# Nanobody mutants against an M48 family metallopeptidase

The nanobody covered a largely helical surface on an M48 family metallopeptidase from Streptomycetaceae, along with neighboring loops. Aromatic and aliphatic side chains lay among several arginines there, giving the site both oily patches and positive charge. All structures and binding effects described here were inferred by computation, and none was observed experimentally.

Target sequence: MALAGGRLRLRRDRGSSAAGELVAWYAERGRQWLPRRVGPWAERLASPPVDLVVRPLGYRWGSCSDRGALNIHWAVMQLPAALVDYVLVHELAHLREPNHSPAFWRLVGRVLPDYESRRARLDEWGARVWLPGEAGSADGAAGG

Starting nanobody (VHH): EVQLVESGGGLVQAGGSLRLSCVASGITELSLVMAWYRQPPGNERDWVATILGDITGYADSVKGRFTVSRDNAKNTLYLQMNSLEPEDTATYYCWDFVLDIWGQGTLVTVSS

Folding the sequences together gives this model.
């Protein structure tokens, strides 16, 4: 389970088959890295999640389930770490504040005083993120 | 444009050490996933090391002797190479996995 880059370099030259392998690679690396990253943030927010699931989420970087699990899009692995941290903090905050109320943003701001800058940068990075095949990976569900 | 520039290569005696640097320009932060590759003379590029955030992985031939690290504040990836052997002679390349961009390479020659 070591990180091995050689085979993944070749996948960027392939069609839809190589795309599926790259998605799987990002998802598996996310399952390895994201739980380690989320722990300290959950502690600071006093907001422990039940679980962290790495999966496709269409247009959304993350979501928080009714049962308290975090769902994180595998594509976050293409973001700089500081923006991944923002996504994690955002979803952890939903464990305490389900809506994007002033209370929600005060909670986020307590641990990430620069969250507005991170949010703006995340919007810009959205245009750079690779997602597989235009057909079938449609982005019909607006965020919310 | 994003560019990667390697440095720190040179001639070194077997058993010696070198530290390679890879400086990224044109971006504000290093990509989450970065790697080192090497191309021995007359051979193909071989994987050396990968870093994902703070998680590292190494090829068996360098494990225990090489250490990859990063300094995000300086947009720099490092490869510390210890206990160098003649078989480590190669051009070393920095690779940004996310952006799929390679540096120009830096030559390391290990003499016996």
């Amino acid at each position: 389970m070591a990180l091995a880059g050689g085979r993944l370099r070749l996948r960027r030259d392939r069609g839809s088959s190589a795309a599926g392998e790259l998605v799987a690679w990002y998802a598996e690396r996310g399952r390895q890295w994201l739980p380690r990253r989320v722990g300290p943030w959950a502690e600071r927010l006093a907001s422990p999640p039940v679980d962290l699931v790495v999966r496709p989420l269409g247009y959304r970087w993350g979501s928080c389930s009714d049962r308290g699990a975090l769902n994180i899009h595998w594509a976050v692995m293409q973001l700089p770490a500081a923006l991944v941290d923002y996504v994690l903090v955002h979803e952890l905050a939903h464990l305490r504040e389900p809506n994007h109320s002033p209370a929600f943003w005060r909670l986020v701001g307590r641990v990430l005083p620069d969250y507005e800058s991170r949010r703006a940068r995340l919007d810009e990075w959205g245009a750079r993120v690779w997602l597989p095949g235009e057909a079938g990976s449609a982005d019909g569900a607006a965020g919310g | 444009e994003v560019q990667l520039v390697e440095s720190g290569g040179g001639l070194v005696q077997a058993g010696g050490s070198l530290r390679l640097s890879c400086v990224a320009s044109g971006i504000t932060e290093l990509s989450l996933v970065m790697a080192w590759y090497r191309q021995p003379p007359g051979n193909e590029r071989d994987w050396v090391a990968t870093i994902l955030g703070d998680i590292t992985g190494y090829a068996d031939s360098v494990k225990g002797r090489f250490t990859v690290s990063r300094d995000n504040a300086k947009n720099t990836l490092y490869l510390q190479m210890n206990s160098l052997e003649p078989e480590d002679t190669a051009t070393y390349y920095c690779w940004d996995f996310v952006l799929d961009i390679w540096g120009q390479g830096t030559l390391v020659t290990v003499s016996s």

Residues were numbered sequentially along each chain, without an antibody numbering scheme.

In the starting model, the binder's CDR1 reached the target's Trp25, Trp33, Met77, Pro80 and Arg121. CDR2 lay along the target helix bearing Arg29, Gln32, Trp33 and Arg36. CDR3 met the target's Leu8, Leu22, Trp25, Tyr26 and Gln78, while framework residues touched the stretch near its N-terminus. This design served as the first lead, and each mutant was built on the current lead and compared with it.

## Mutant 1: Glu29 to Asn, Leu52 to Phe

Modeling suggested that, upon changing Glu29 to Asn in CDR1 and Leu52 to Phe in CDR2, the binder lost much of its affinity. Glu29 had rested against the target's Pro80 and formed a salt bridge with its Arg121. Leu52 had nestled among the target's Leu3, Arg29, Trp33 and Met77.

The mutant could not be placed reliably on the target. Asn lacks the charge for a salt bridge, and a rigid Phe ring may have fitted poorly where Leu sat, but the two effects could not be separated. Neither change was kept.

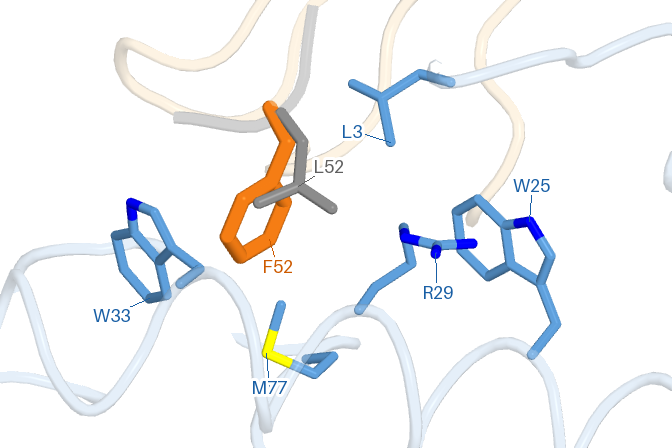
Leu52 to Phe, laid onto the earlier design's pose, with the old side chain in gray, the new one in orange and target residues including Arg29, Trp33 and Met77 in blue. The close-ups each come from a single predicted structure, whose polar contacts are dashed; the text goes by what most predictions agree on, which may be fewer bonds.

## Mutant 2: Ser31 to Thr, Gly57 to Asp

Relative to the current lead, changing Ser31 to Thr in CDR1 and Gly57 to Asp in CDR2 made the predicted interaction much stronger. Neither original residue had held a steady contact. Thr31, with its extra methyl group, now leaned on the target's Trp125, while Asp57 brought a negative charge just within reach of the target's Arg29.

The pose also shifted. The binder's Leu32 gained a backbone-to-backbone hydrogen bond with the target's Leu79, and its Leu52 and Ile55 picked up the target's Trp25 and Arg29, respectively. In exchange, Leu52 and Asp54 let go of the target's Trp33, and Ile55 left its Arg36. The benefit may have come from either change or from this reseating. Both changes were carried forward.

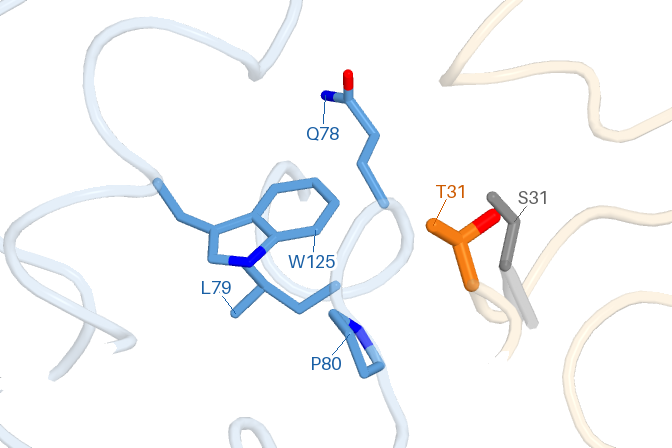
Ser31 to Thr, shown with the target's Gln78, Leu79, Pro80 and Trp125.

## Mutant 3: Asp54 to Val

We tried Asp54 to Val in CDR2, and modeled binding dropped sharply. Asp54 had formed a salt bridge with the target's Arg36, and without it no dependable pose emerged. Val offers neither charge nor side-chain hydrogen bonding to an arginine, so this lone change suggested that the ion pair helped anchor CDR2. Asp54 was retained.

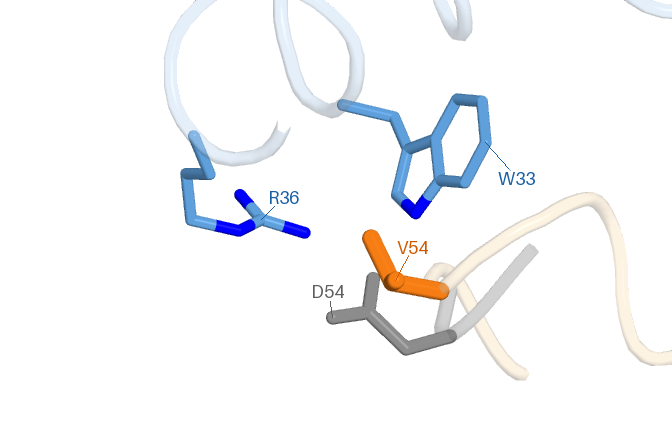
Asp54 to Val, overlaid on the earlier design's pose beside the target's Trp33 and Arg36.

## Mutant 4: Thr50 to Asp, Leu52 to Lys

On this prediction, changing Thr50 to Asp and Leu52 to Lys in CDR2 would make binding much weaker. Thr50 had only grazed the target's Gly5 and Leu8, whereas Leu52 had sat against its Trp25, Arg29 and Met77.

The mutant's placement was uncertain. Both changes put charge near nonpolar groups, where shedding water is costly, and Lys may also have been repelled by the target's Arg29. The current lead stood.

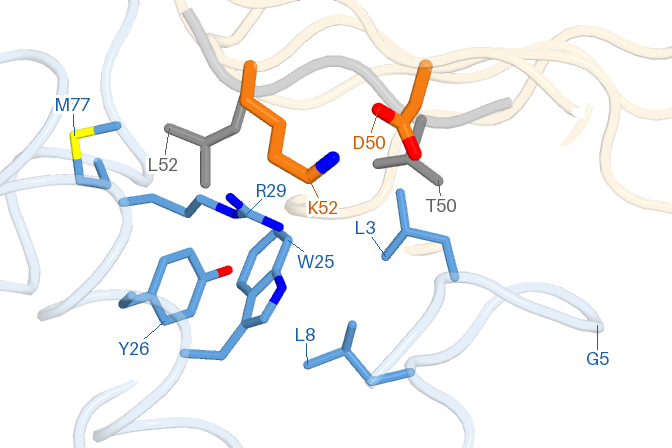
Leu52 to Lys and Thr50 to Asp, with the target's Gly5, Leu8, Trp25, Arg29 and Met77.

## Mutant 5: Phe97 to Leu

Our calculations indicated that Phe97 to Leu in CDR3 favored complex formation. Phe97 had pressed against the target's Leu8 and Leu22, while the smaller Leu only brushed its Leu3, Leu8 and Tyr26.

The new packing appeared elsewhere: the binder's Val33 met the target's Tyr26, and its Thr50 met the target's Trp25. Removing the ring perhaps let these neighbors settle closer to the helix. This mutant became the current lead.

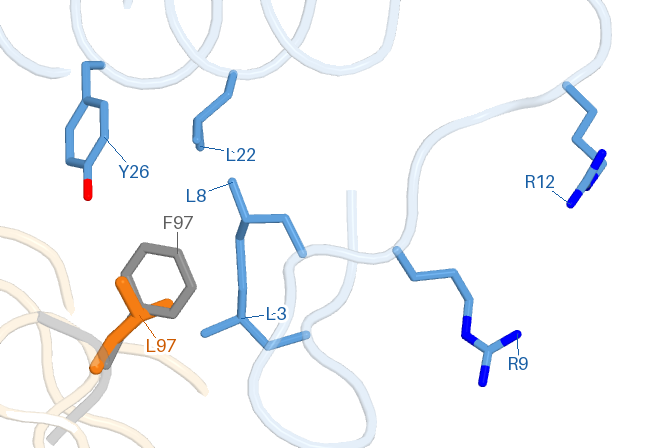
Phe97 to Leu, near the target's Leu3, Leu8, Leu22 and Tyr26.

## Mutant 6: Thr50 to Tyr, Ile55 to Glu

Modeling suggested that, with Thr50 changed to Tyr and Ile55 to Glu in CDR2, the binder lost a great deal of affinity. Thr50 had touched the target's Trp25, but Tyr merely skimmed its Arg29. Ile55 had lain against the target's Arg29 and Gln32, whereas Glu formed salt bridges with Arg29 and Arg36 and also contacted Trp33.

Those attractive pairings came with losses. The binder's Asp57 gave up the salt bridge it had by then formed with the target's Arg29. Its Val33 left the target's Tyr26, and its Leu52 traded the target's Trp25 for Trp33, although Leu97 picked up Trp25. Glu may have competed with Asp57, or Tyr may have been too bulky. The pair was discarded.

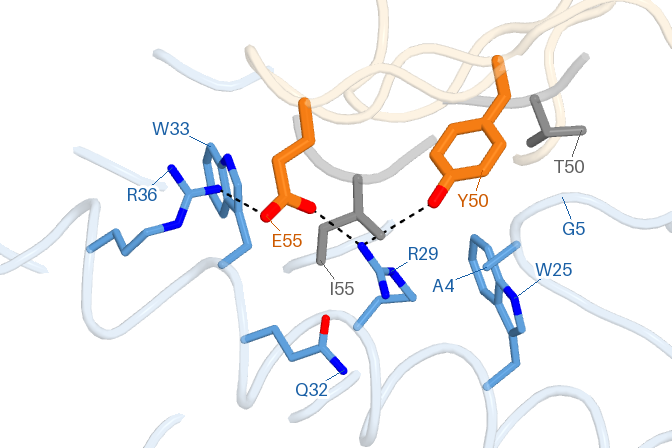
Ile55 to Glu and Thr50 to Tyr, with the target's Trp25, Arg29, Gln32, Trp33 and Arg36.

## Mutant 7: Ile55 to Leu

Relative to the current lead, Ile55 to Leu in CDR2 weakened the computed interaction. Both side chains lay against the target's Arg29 and Gln32, so the contacts did not explain the difference. Ile branches closer to the backbone than Leu, which may have suited the loop's shape. Ile55 stayed.

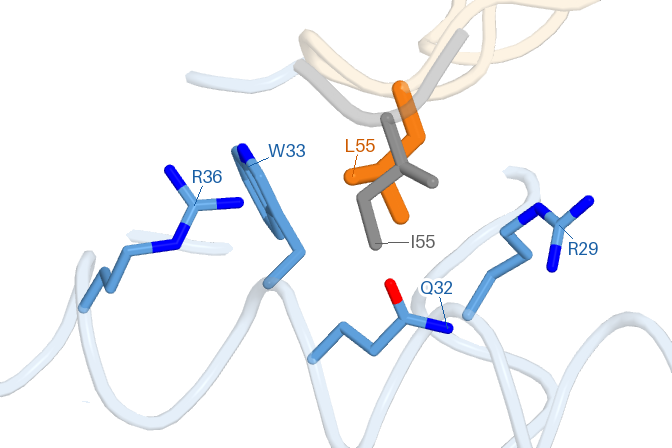
Ile55 to Leu, beside the target's Arg29, Gln32, Trp33 and Arg36.

## Mutant 8: Val98 to Tyr

We tried Val98 to Tyr in CDR3, and binding fell steeply in the model. Val98 had been tucked against the target's Gln78 and Trp125. The mutant yielded no trustworthy pose, plausibly because a large phenol ring could not occupy a space suited to a compact aliphatic group. The change was dropped.

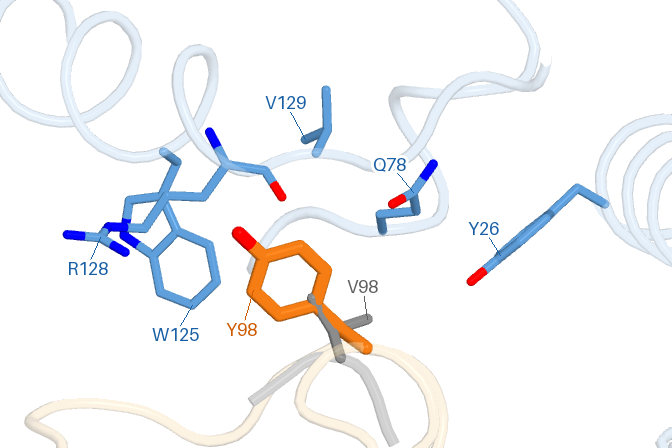
Val98 to Tyr, with the target's Tyr26, Gln78, Trp125 and Arg128.

## Mutant 9: Thr31 to Ser, Leu52 to Phe

On this prediction, returning Thr31 to Ser in CDR1 while changing Leu52 to Phe in CDR2 would greatly weaken binding. Ser kept only a faint touch on the target's Trp125, where Thr had rested. Phe retained the target's Trp25 and Arg29 but missed its Tyr26 and Met77, which Leu had also reached.

The pose moved. The binder's Ile55 gained the target's Trp33, but its Leu32 lost both the backbone hydrogen bond to the target's Leu79 and its contact with Ala81. The binder's Val33 also parted from the target's Tyr26. Either change could have unseated CDR1, and neither was kept.

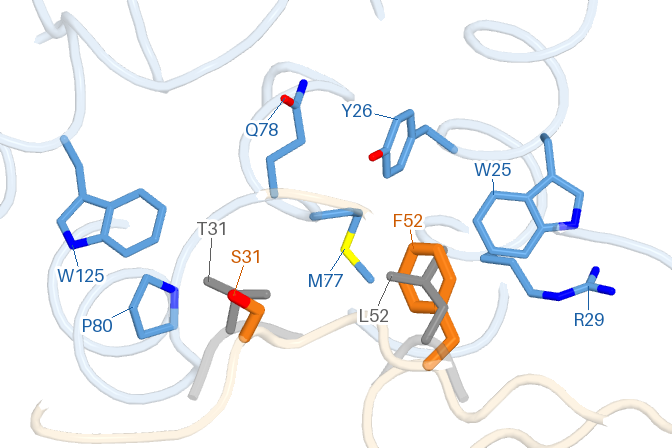
Leu52 to Phe and Thr31 to Ser, with the target's Trp25, Tyr26, Arg29, Met77 and Trp125.

## Mutant 10: Ile55 to Met, Asp57 to Glu

Our calculations indicated that Ile55 to Met with Asp57 to Glu, both in CDR2, disfavored complex formation. Glu preserved the salt bridge to the target's Arg29. Met kept the target's Gln32 but exchanged its Arg29 for Trp33 and Arg36.

Elsewhere, the binder's Ile27 and Leu52 gained the target's Trp125 and Trp33, respectively, and framework Tyr37 hydrogen-bonded to the backbone of the target's Gly5. However, the binder's Val33, Thr50 and Val98 lost their respective target partners, Tyr26, Trp25 and Trp125. The longer, more flexible side chains may have loosened the fit. The current lead was unchanged.

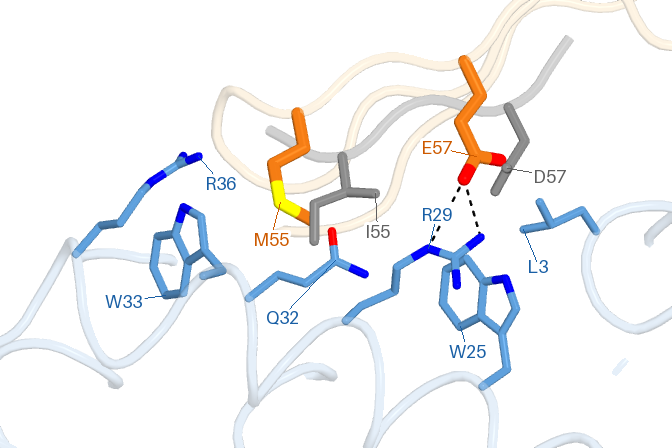
Ile55 to Met and Asp57 to Glu, with the target's Arg29, Gln32, Trp33 and Arg36.

## Mutant 11: Glu29 to His, Asp57 to Tyr

Modeling suggested that, upon changing Glu29 to His in CDR1 and Asp57 to Tyr in CDR2, the binder lost substantial affinity. Glu29 had contacted the target's Pro80 and paired with its Arg121, while Asp57 had paired with the target's Arg29.

No convincing complex was obtained. Replacing both acids with rings probably cost charge complementarity with this arginine-rich surface, though the share of each was unknown. Both acids were retained.

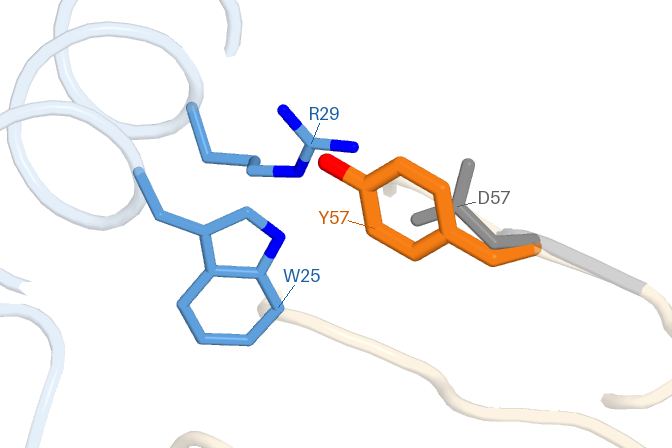
Asp57 to Tyr, superimposed on the earlier design's pose near the target's Trp25 and Arg29.

## Mutant 12: Val33 to Leu, Leu97 to Pro

Relative to the current lead, Val33 to Leu in CDR1 with Leu97 to Pro in CDR3 strengthened the predicted interaction. Leu33 met the target's Trp25 and Tyr26, as Val had. Pro97 made no lasting contact, giving up Leu's light touches on the target's Leu3, Leu8 and Tyr26.

The binder's Glu29 lost its salt bridge to the target's Arg121 but now rested on the target's Ala81 and hydrogen-bonded to the backbone of Ala81 and Ala82. The binder's Val98 lost the target's Trp125. Leu may have filled the space by the aromatic rings better, or Pro may have stiffened CDR3. Both changes entered the current lead.

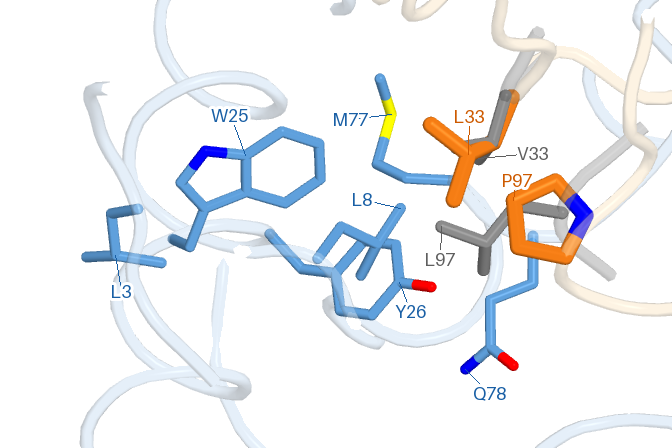
Val33 to Leu and Leu97 to Pro, with the target's Leu3, Leu8, Trp25 and Tyr26.

## Mutant 13: Thr28 to Ser, Thr31 to Gln

We tried Thr28 to Ser with Thr31 to Gln in CDR1, and predicted binding dropped markedly. Ser28 hydrogen-bonded to the target's Arg121, which Thr had only grazed. Gln31 contacted the target's Pro80 and Trp125, just as Thr had. The binder's Glu29 even regained its salt bridge to the target's Arg121, and its Val98 returned to the target's Trp125.

These contacts did not account for the decline, though a long, polar Gln may have suited that nonpolar spot poorly. The mutant was set aside.

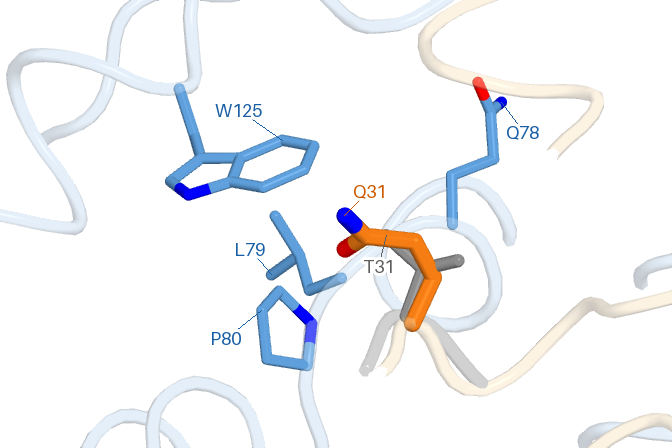
Thr31 to Gln, beside the target's Gln78, Leu79, Pro80 and Trp125.

## Mutant 14: Thr31 to His, Asp54 to Tyr

On this prediction, Thr31 to His in CDR1 with Asp54 to Tyr in CDR2 would leave binding far weaker. Thr31 had fitted against the target's Pro80 and Trp125, and Asp54 had paired with its Arg36.

The model could not settle on a pose. Losing the acid might have been enough, as in mutant 3, so the effect of His remained unclear. Neither change was adopted.

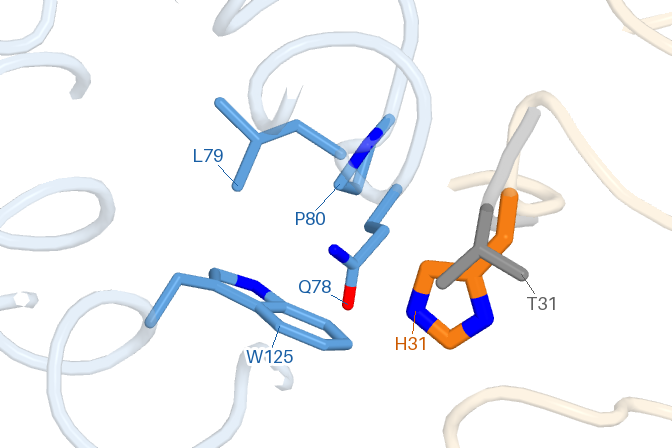
Thr31 to His, shown with the target's Gln78, Leu79, Pro80 and Trp125.

## Mutant 15: Thr31 to Ser, Leu99 to Gly

Our calculations indicated that Thr31 to Ser in CDR1 with Leu99 to Gly in CDR3 strongly disfavored complex formation. Ser31 kept the target's Trp125 but lost its Pro80. Leu99 had lain against the target's Trp125 and Arg128, whereas Gly held no stable contact.

Both changes removed nonpolar surface around the same tryptophan, a likely source of the loss, and Gly may also have made CDR3 floppier. The current lead was kept.

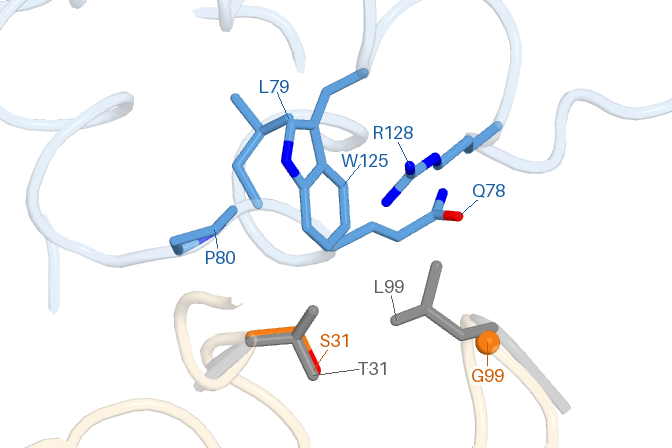
Thr31 to Ser and Leu99 to Gly, with the target's Pro80, Trp125 and Arg128.

## The final design

Mutant 12 was the best design overall, with a confidently modeled interface and much stronger predicted binding than the start. It carried Ser31 to Thr, Val33 to Leu, Gly57 to Asp and Phe97 to Pro, the last by way of Leu.

Final sequence: EVQLVESGGGLVQAGGSLRLSCVASGITELTLLMAWYRQPPGNERDWVATILGDITDYADSVKGRFTVSRDNAKNTLYLQMNSLEPEDTATYYCWDPVLDIWGQGTLVTVSS

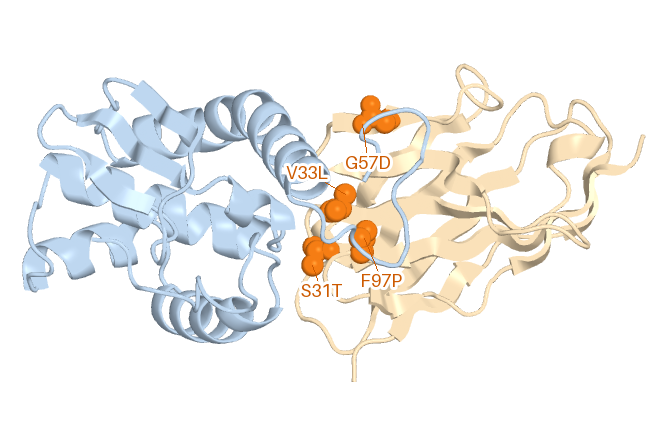
The whole final complex, with the target in pale blue, the binder in pale orange and the side chains that differ from the start as orange spheres.

## What this target wants from a binder

The predictions favored acids facing the target's helical arginines: binder Asp54 for Arg36 and binder Asp57 for Arg29. Asp54 had the more direct support, having been replaced on its own. The binder's Glu29 ended up hydrogen-bonded to the backbone of the target's Ala81 and Ala82, beside the backbone pairing of binder Leu32 with target Leu79.

Elsewhere the models favored small or medium side chains with nonpolar surface. On the binder, Leu33 covered the target's Trp25 and Tyr26, Leu52 its Trp25, Arg29 and Met77, and Ile55 its Arg29 and Gln32. The binder's Ile27, Thr31 and Leu99 gathered around the target's Trp125, with compact Val98 against its Gln78. Framework Trp47 and CDR3 Trp95 covered the target's N-terminal loop but were never varied. Position 97 fared better with less bulk than Phe, and finally needed no steady contact.

The predictions argued against removing the acid at 54, placing Tyr at 98 or swapping Ile55 even for Leu. Mutants with charge or rings at 50 or 52, a replacement for Glu29 or Thr31, or Gly at 99 also fared much worse, though always with a second change that could share the blame. Extra salt bridges and hydrogen bonds did not by themselves ensure better predicted binding, which appeared to depend on keeping the close fit of all the loops together.